The target was the DUF2312 domain-containing protein from Brucella.

Target sequence: MCSCSAPPFCEGVGMSNSRLKSFIDRVLRLKEEEDTIRADIREVYAEMKGDGFDKTVAGQLVAHLRKVEKKGRDEVDNANAIFDLYLNEYENGTGLATHTHESEGE

Starting minibinder: QESRSERTRRRLRRIARHMARRRREAQGGGAEEELEALERMIRSASDKELPIAAIIVIAKYLTLLQ

Predicted starting complex, target first:
């Protein structure tokens, strides 16, 4: 026997039926709106792909723009410059030999 | 008949308006200037520029979800 004085359900159901339904209906509506927008985004990508647009590169650009929004342009540019420096060191495998490149004002 | 590029513009405007509604509800202000800028960008973009406009709109929407 439940120790609560509420309906036959156990104590763990503390909110009224209409309050629960209201919360759930609101969540379902928001998910439907998200689904609609998500479908629009998917169709936009499909339309761009039909024009020869590279979806993978588009996704990379989206990720880049989100980083800029979060961190600021200067921080992202600096990180990219550092990435390019490390990549050049790895690819060339020389570490020090390339320092003899053309210098300004020689 | 609606062209492919007109269909894309319609979808992008819908996404932009949805973003403005969410931002207005969350913060109560600032959404109108950004919406106007996005709609101007979508309208003025040529068909060749439209994919870039689409990326901008989508990136802003995905950032809003964070």
């Amino acid at each position: 026997m439940c120790s609560c004085s509420a309906p036959p359900f156990c104590e763990g159901v503390g909110m009224s039926n209409s309050r629960l339904k209201s919360f759930i209906d609101r969540v379902l509506r928001l998910k439907e709106e998200e689904d609609t927008i998500r479908a629009d985004i998917r169709e936009v990508y499909a339309e761009m792909k039909g024009d020869g647009f590279d979806k993978t590169v588009a996704g990379q650009l989206v990720a880049h723009l989100r980083k800029v929004e979060k961190k600021g342009r200067d921080e992202v540019d600096n990180a990219n410059a550092i990435f390019d420096l490390y990549l050049n060191e790895y690819e060339n495998g020389t570490g020090l030999a390339t320092h003899t490149h053309e210098s300004e004002g020689e | 008949q609606e062209s492919r590029s007109e269909r894309t513009r319609r979808r992008l405007r819908r996404i932009a308006r949805h973003m403005a509604r969410r931002r207005r509800e969350a913060q109560g202000g600032g959404a109108e200037e950004e919406l106007e800028a996005l709609e101007r960008m979508i309208r003025s973009a040529s068909d060749k520029e439209l994919p870039i406009a689409a990326i901008i709109v989508i990136a802003k929407y995905l950032t809003l979800l964070q």

All structures here were computed rather than measured, so every effect on binding is a prediction.

## Step 1: R11Y and I56T

Swapping R11Y in the binder's helix 1 and I56T in helix 3 gave a poorer predicted binder than the start. Tyrosine kept arginine's packing against target D40, E43 and V44 but not its salt bridges to D40 and E47, while position 56 lost a faint contact with target L65. Removing a positive charge from this acidic patch was the likelier cause.

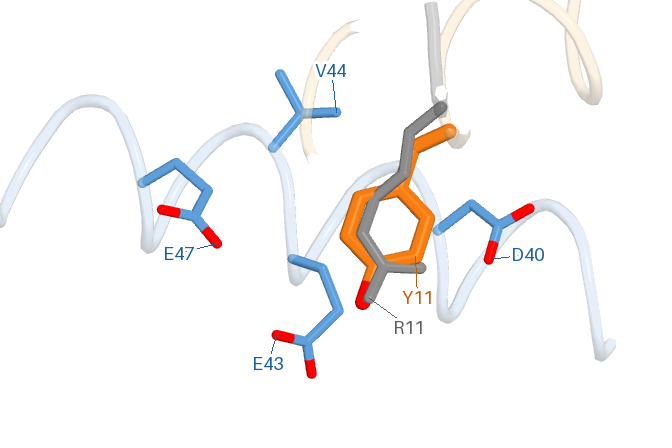
R11Y beside target D40, E43, V44 and E47, with the old side chain gray, the new one orange and target residues blue. Each close-up shows one of several predicted models, with close polar atoms joined by dashes; only those that persist from model to model count as bonds in the text.

## Step 2: A54E and A59S

With A54E and A59S in helix 3, the design scored far below the start. The alanines had rested against nonpolar target residues, A54 on M48 and A59 on V62 and L65. The variant could not be placed reliably on the target, perhaps because charged or polar groups are costly to bury there.

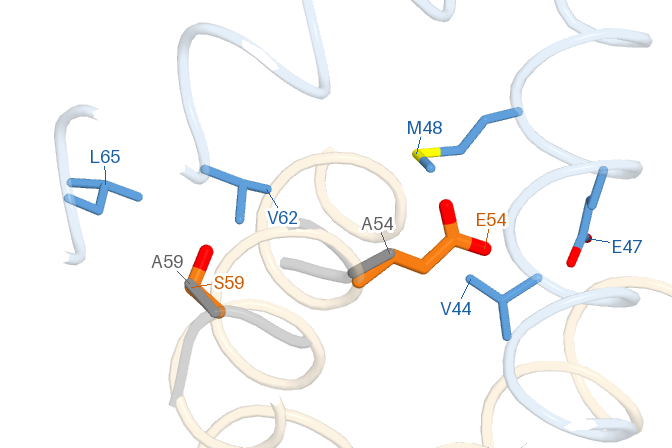
A59S and A54E with target V44, E47, M48, V62 and L65.

## Step 3: I58A and A59I

The neighboring swaps I58A and A59I were expected to hurt greatly, leaving the start as the running best. Binder I58 had covered target I41 and Y45, and A59 had fitted against target V62 and L65. No dependable complex emerged, but shrinking one side chain may have left a hollow while enlarging the other caused crowding.

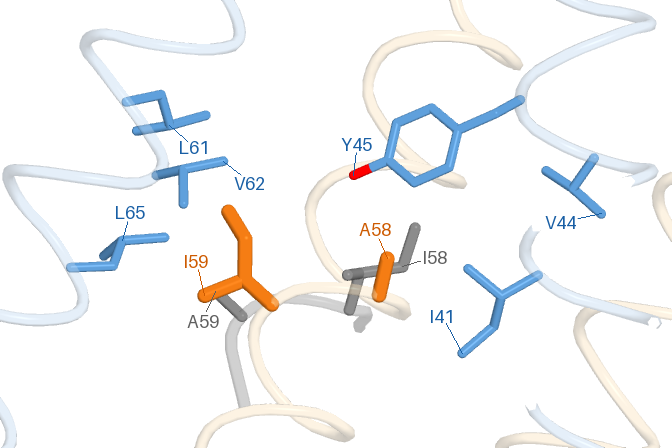
A59I and I58A with target I41, V44, Y45, L61, V62 and L65.

## Step 4: R22N and Y61V

Combining R22N in helix 1 with Y61V in helix 3 gave a better predicted binder, which became the running best. R22 had only brushed target E34, whereas asparagine hydrogen-bonded to the backbone of target L30. Valine gave up tyrosine's packing on target I37 and I41, just grazing I37.

Nearby, binder L62 now met target I41, binder I58 reached target V44, and binder K60 formed a salt bridge with target E69. The new hydrogen bond, a resettling of helix 3 without the bulky ring, or both could explain the gain.

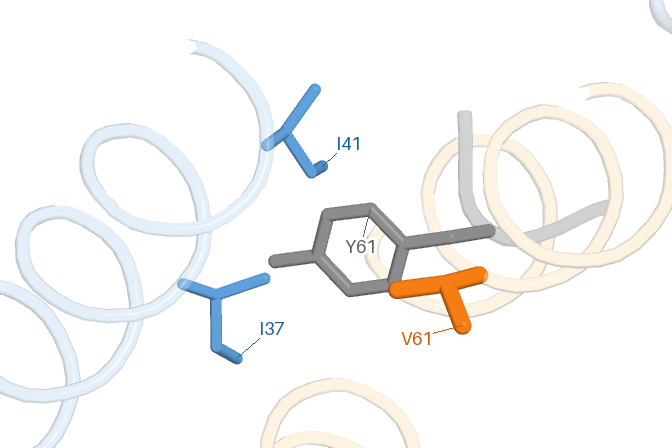
Y61V beside target I37 and I41.

## Step 5: T63N

T63N, near the end of helix 3, scored above the running best and was carried forward with R22N and Y61V. Threonine had leaned on target E69. Asparagine instead made hydrogen bonds to target R66, including its backbone, and lay against R66 and K70. Its amide can both donate and accept hydrogen bonds and reaches farther than threonine's hydroxyl, which probably suited this polar edge.

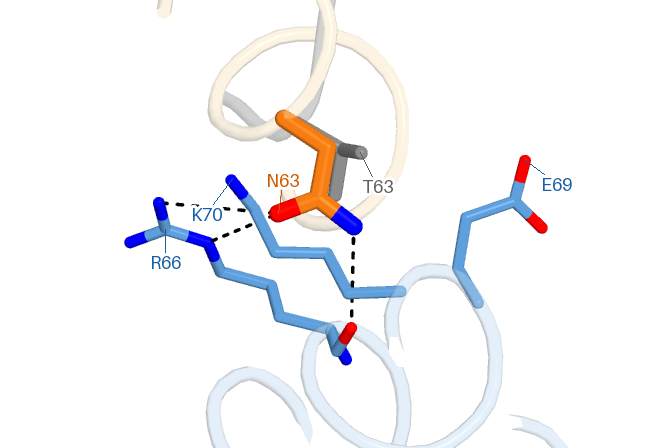
T63N with target R66, E69 and K70.

## Step 6: R11K and L62V

The variant carrying R11K and L62V was expected to be a much weaker binder than the step 5 design. Binder R11 had lain along target E43 and V44 and paired with E47, while binder L62 had contacted target I41 and R66. Both swaps kept their chemical class but shortened the side chain. Lost reach may have mattered, though the modelled complex was too uncertain to show it.

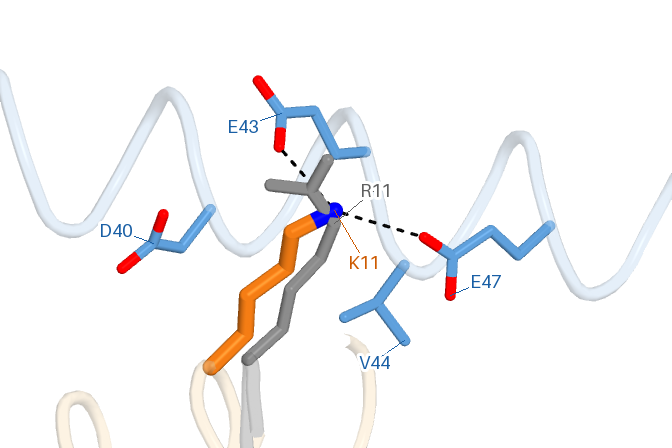
R11K with target D40, E43, V44 and E47.

## Step 7: R21E

The charge reversal R21E in helix 1 scored about level with the running best and was not kept. It removed a salt bridge to target E33, but binder N22 gained a hydrogen bond to that residue and binder R4 gained one to the backbone of target G50. Either the bridge contributed little or the new bonds made up for it.

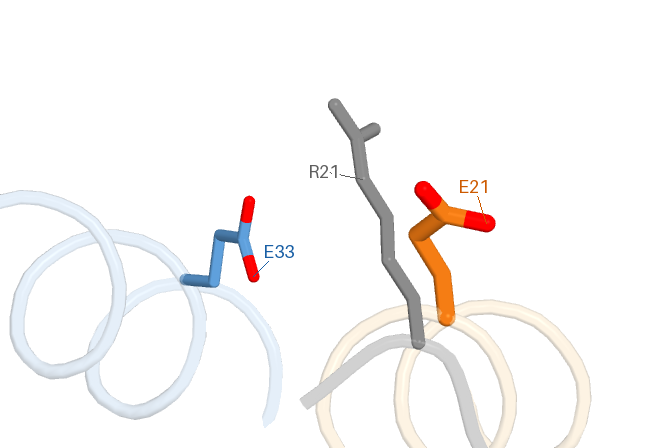
R21E beside target E33.

## Step 8: E25D and L62F

Together, E25D in helix 1 and L62F in helix 3 made a far poorer predicted binder. E25 had formed a salt bridge with target R29 and, through its own backbone, a hydrogen bond to target R26. The shorter aspartate held neither. Phenylalanine kept leucine's contacts and added target V62, yet binder N22 and N63 lost their bonds to the target backbone. The extra bulk may have disturbed the fit, though either swap could be responsible.

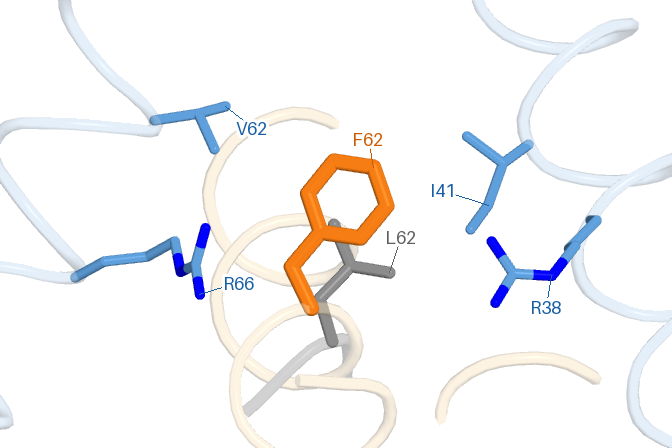
L62F among target R38, I41, V62 and R66.

## Step 9: L12V and Q66M

L12V in helix 1 and Q66M at the binder's C terminus were expected to hurt considerably. Valine still rested on target V44, and position 66 merely traded a glancing contact with target K70 for one with R66. These local changes explained little, although binder N22 and E25 also lost their hydrogen bonds and binder I55 left target M48.

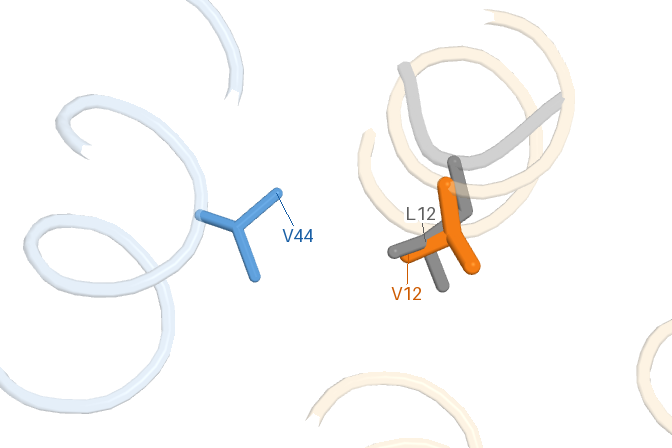
L12V beside target V44.

## Step 10: R4T and K60R

Introducing R4T in helix 1 and K60R in helix 3 left predicted binding about the same, and the running best stayed. Salt bridges from binder R4 to target D51 and from binder K60 to target E69 faded to slight contacts, while binder N63 gained a hydrogen bond to E69. These outlying charge pairs seemed dispensable, perhaps because water competes for them.

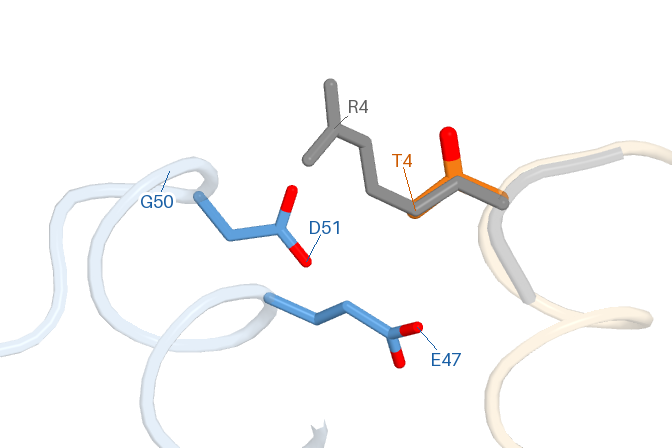
R4T with target E47, G50 and D51.

## Step 11: I15H

On its own, I15H in helix 1 scored far below the running best. Isoleucine had nestled against target D40 and I41, and with histidine no reliable binding arrangement was found. A flat, polar ring was probably a poor substitute for an aliphatic side chain on this partly hydrophobic surface.

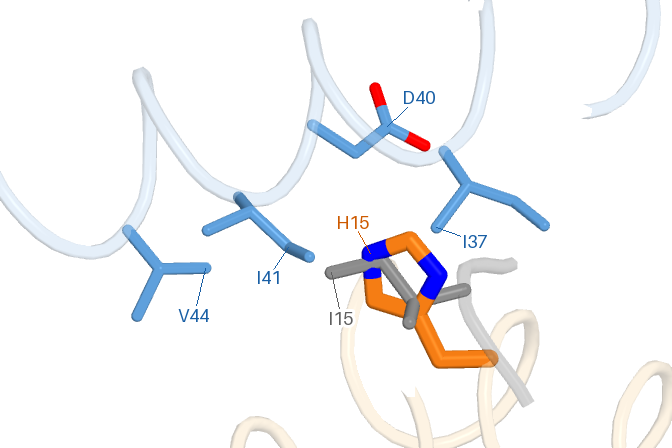
I15H with target I37, D40, I41 and V44.

## Step 12: E25R and A54G

The swaps E25R and A54G were expected to yield a much weaker binder. Arginine lost glutamate's links to target R26 and R29 and only skimmed L30 and E33. Glycine gave up alanine's light contact with target V44 and M48. Repulsion from the target's arginines and a less stable helix 3 were both plausible causes.

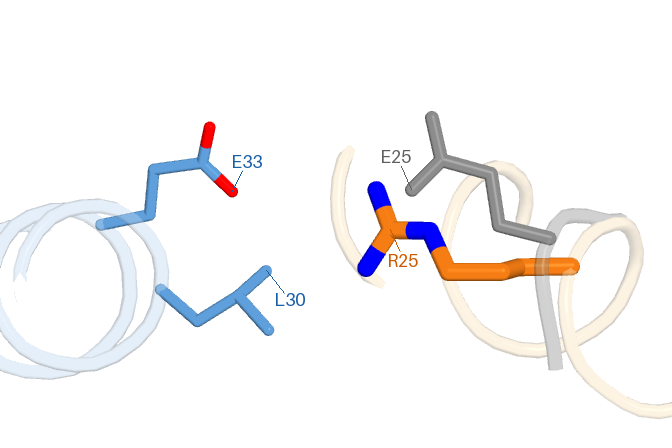
E25R with target L30 and E33, the old binder overlaid on the new pose.

## Step 13: N22R and K60I

Pairing N22R with K60I produced a far poorer predicted binder. Restoring arginine removed the hydrogen bond to the backbone of target L30, and isoleucine could not continue lysine's salt bridge to target E69. That bridge had faded without evident cost in step 10, so suspicion fell mainly on position 22, although neither swap was tested alone.

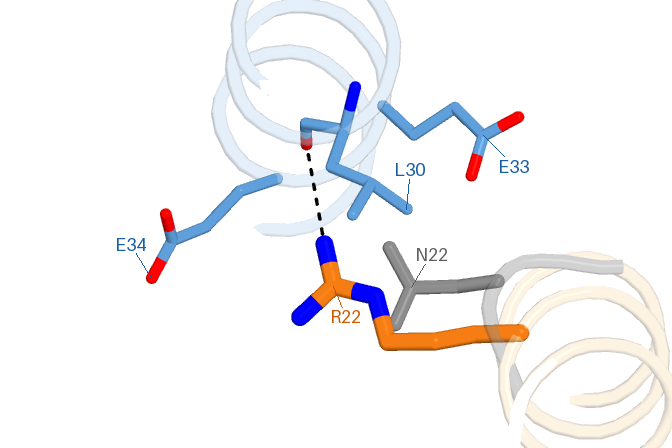
N22R with target L30, E33 and E34.

## Step 14: E25N and A59L

With E25N and A59L, the design scored far below the running best. It had no trustworthy placement from which to read new contacts. Neutral asparagine could not replace the charge that had paired with target R29, and leucine may have been too large for alanine's spot against target V62 and L65.

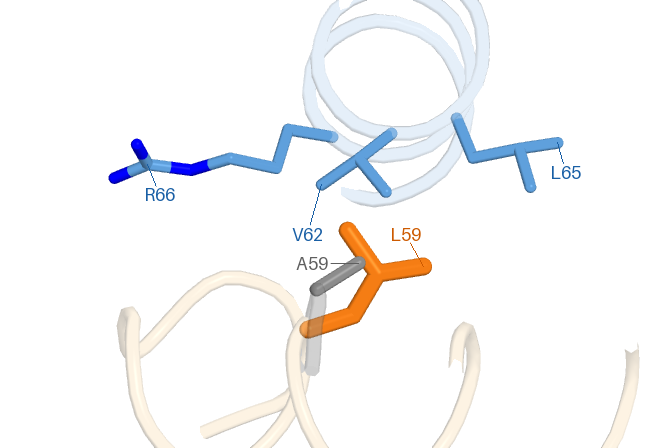
A59L with target V62, L65 and R66.

## Step 15: N22D and A59V

N22D and A59V were jointly expected to hurt badly. Aspartate lacks asparagine's side-chain hydrogen-bond donor, and it lost the bond to target L30 while bringing a negative charge close to target E33. Valine kept alanine's contacts and added target R66, but binder I55 came away from target A58. Charge repulsion and a wedging effect from valine may both have contributed.

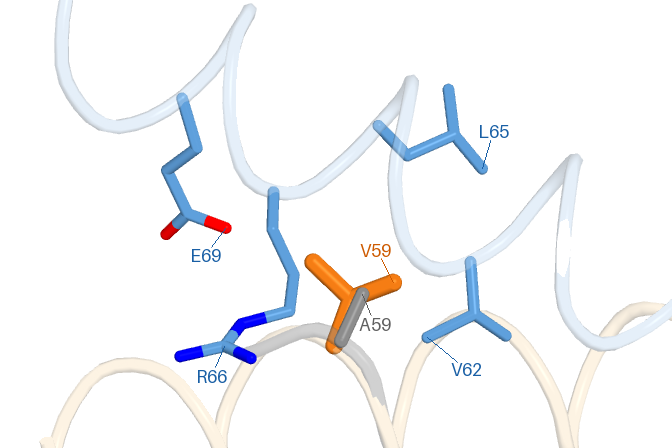
A59V with target V62, L65, R66 and E69.

## Step 16: L62I

The single swap L62I gave a far poorer predicted binder. Isoleucine stayed on target R66 but lost leucine's contact with target I41. Binder N22 and E25 also lost their hydrogen bonds, and binder I55 slipped off target M48. Since the two side chains are isomers, shape was the likely issue: isoleucine branches closer to the backbone and fills space differently.

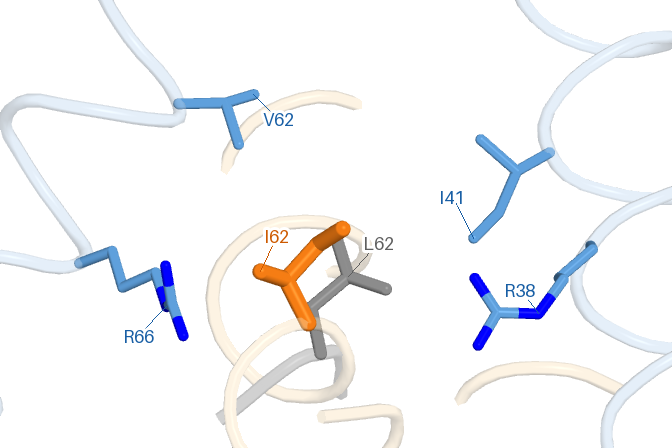
L62I among target R38, I41, V62 and R66.

## Step 17: T8K and I15L

A design with T8K and I15L, both in helix 1, was expected to be a weaker binder, so the step 5 design remained the running best. Lysine exchanged threonine's hydrogen bond to target E47 for a salt bridge to D51. Leucine held on to target D40 and I41 and added I37. The cost may have arisen elsewhere, as binder R7, N22 and A59 lost their respective links to target E47, L30 and V62.

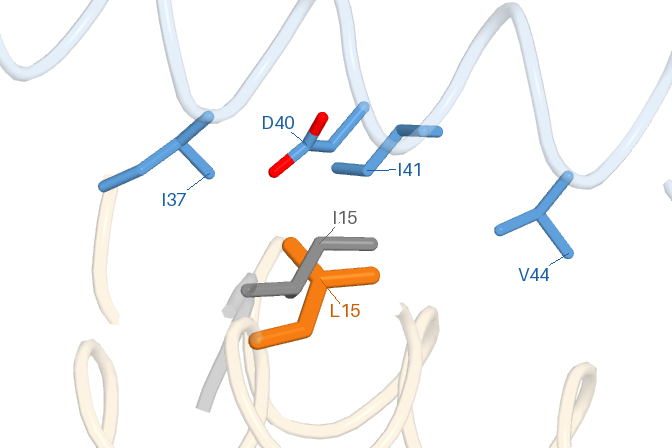
I15L with target I37, D40, I41 and V44.

## Step 18: I55Y and L62K

I55Y and L62K in helix 3 scored far below the running best. Binder I55 had sat in a hydrophobic cluster of target M48, A58, L61 and V62, and binder L62 against target I41 and R66. The variant's position was uncertain. Tyrosine may have overfilled the cluster, and lysine would have put a positive charge beside the target's arginine.

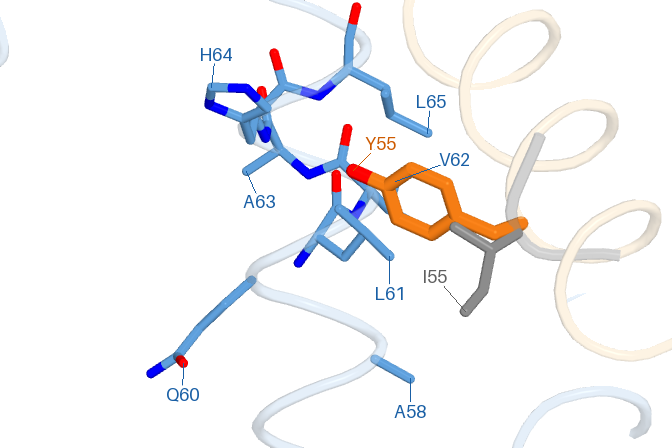
I55Y overlaid on the earlier design's pose, with target A58, Q60, L61, V62, A63, H64 and L65.

## Step 19: T8F and M19A

Adding T8F and M19A in helix 1 gave a better predicted binder and a new running best. Phenylalanine replaced threonine's hydrogen bond to target E47 with packing against V44 and E47, while position 19 grazed target I37 both before and after. Binder I58 gained contact with target Y45.

The added nonpolar contact plausibly outweighed two drawbacks: binder R11 lost its salt bridge to target E47, and binder E34 approached the like-charged target E69. A contribution from M19A could not be excluded.

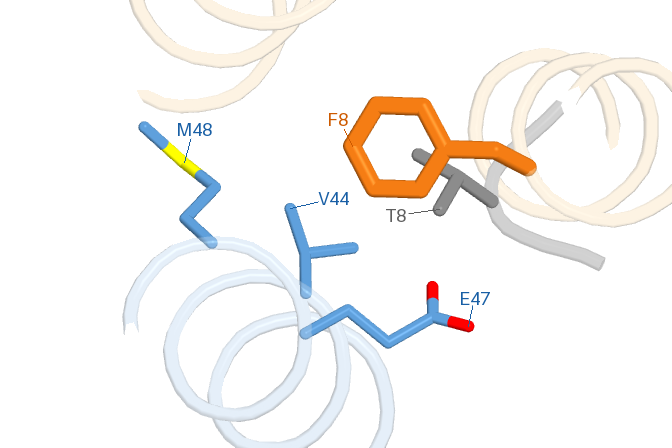
T8F with target V44, E47 and M48.

## What the target wants from a binder

The step 19 design was the best overall. It carried T8F, M19A, R22N, Y61V and T63N, had a confidently modelled interface, and was expected to be a far stronger binder than the start.

Final sequence: QESRSERFRRRLRRIARHAARNRREAQGGGAEEELEALERMIRSASDKELPIAAIIVIAKVLNLLQ

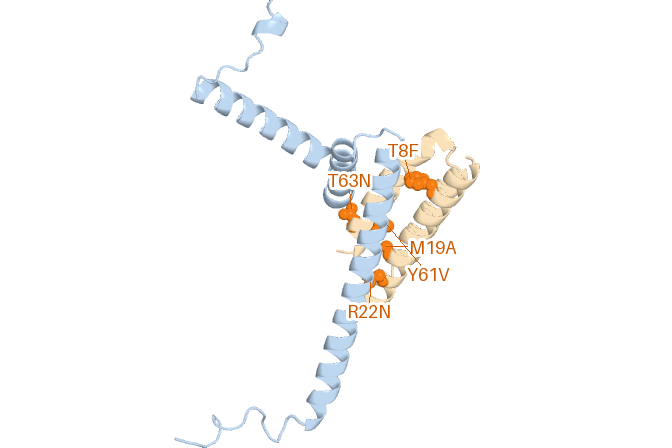
The whole final complex, with the target pale blue, the binder pale orange and side chains that differ from the start as orange spheres.

The predictions favored a closely fitted hydrophobic core on binder helices 1 and 3. This meant isoleucine at 15 and leucine at 62 against target I41, the two core preferences shown by single swaps. Paired swaps also pointed to isoleucine at 55 for the cluster around target L61, isoleucine at 58 over target I41, V44 and Y45, and a small alanine at 59 against target V62 and L65. Phenylalanine at 8 appeared to extend this core.

Around it, the predictions favored asparagine at 63 to hydrogen-bond with target R66. Less certainly, they favored asparagine at 22 for the backbone of target L30, glutamate at 25 facing target R29, and arginine at 11 beside the acidic patch around target D40. Salt bridges from binder positions 4, 21 and 60 seemed more negotiable.

The changes to avoid, by these predictions, were histidine at 15, a different shape or a charge at 62, anything larger or more polar than alanine at 59, and a negative charge at 22. Even a swap as conservative as leucine to isoleucine could carry a large predicted cost in this core.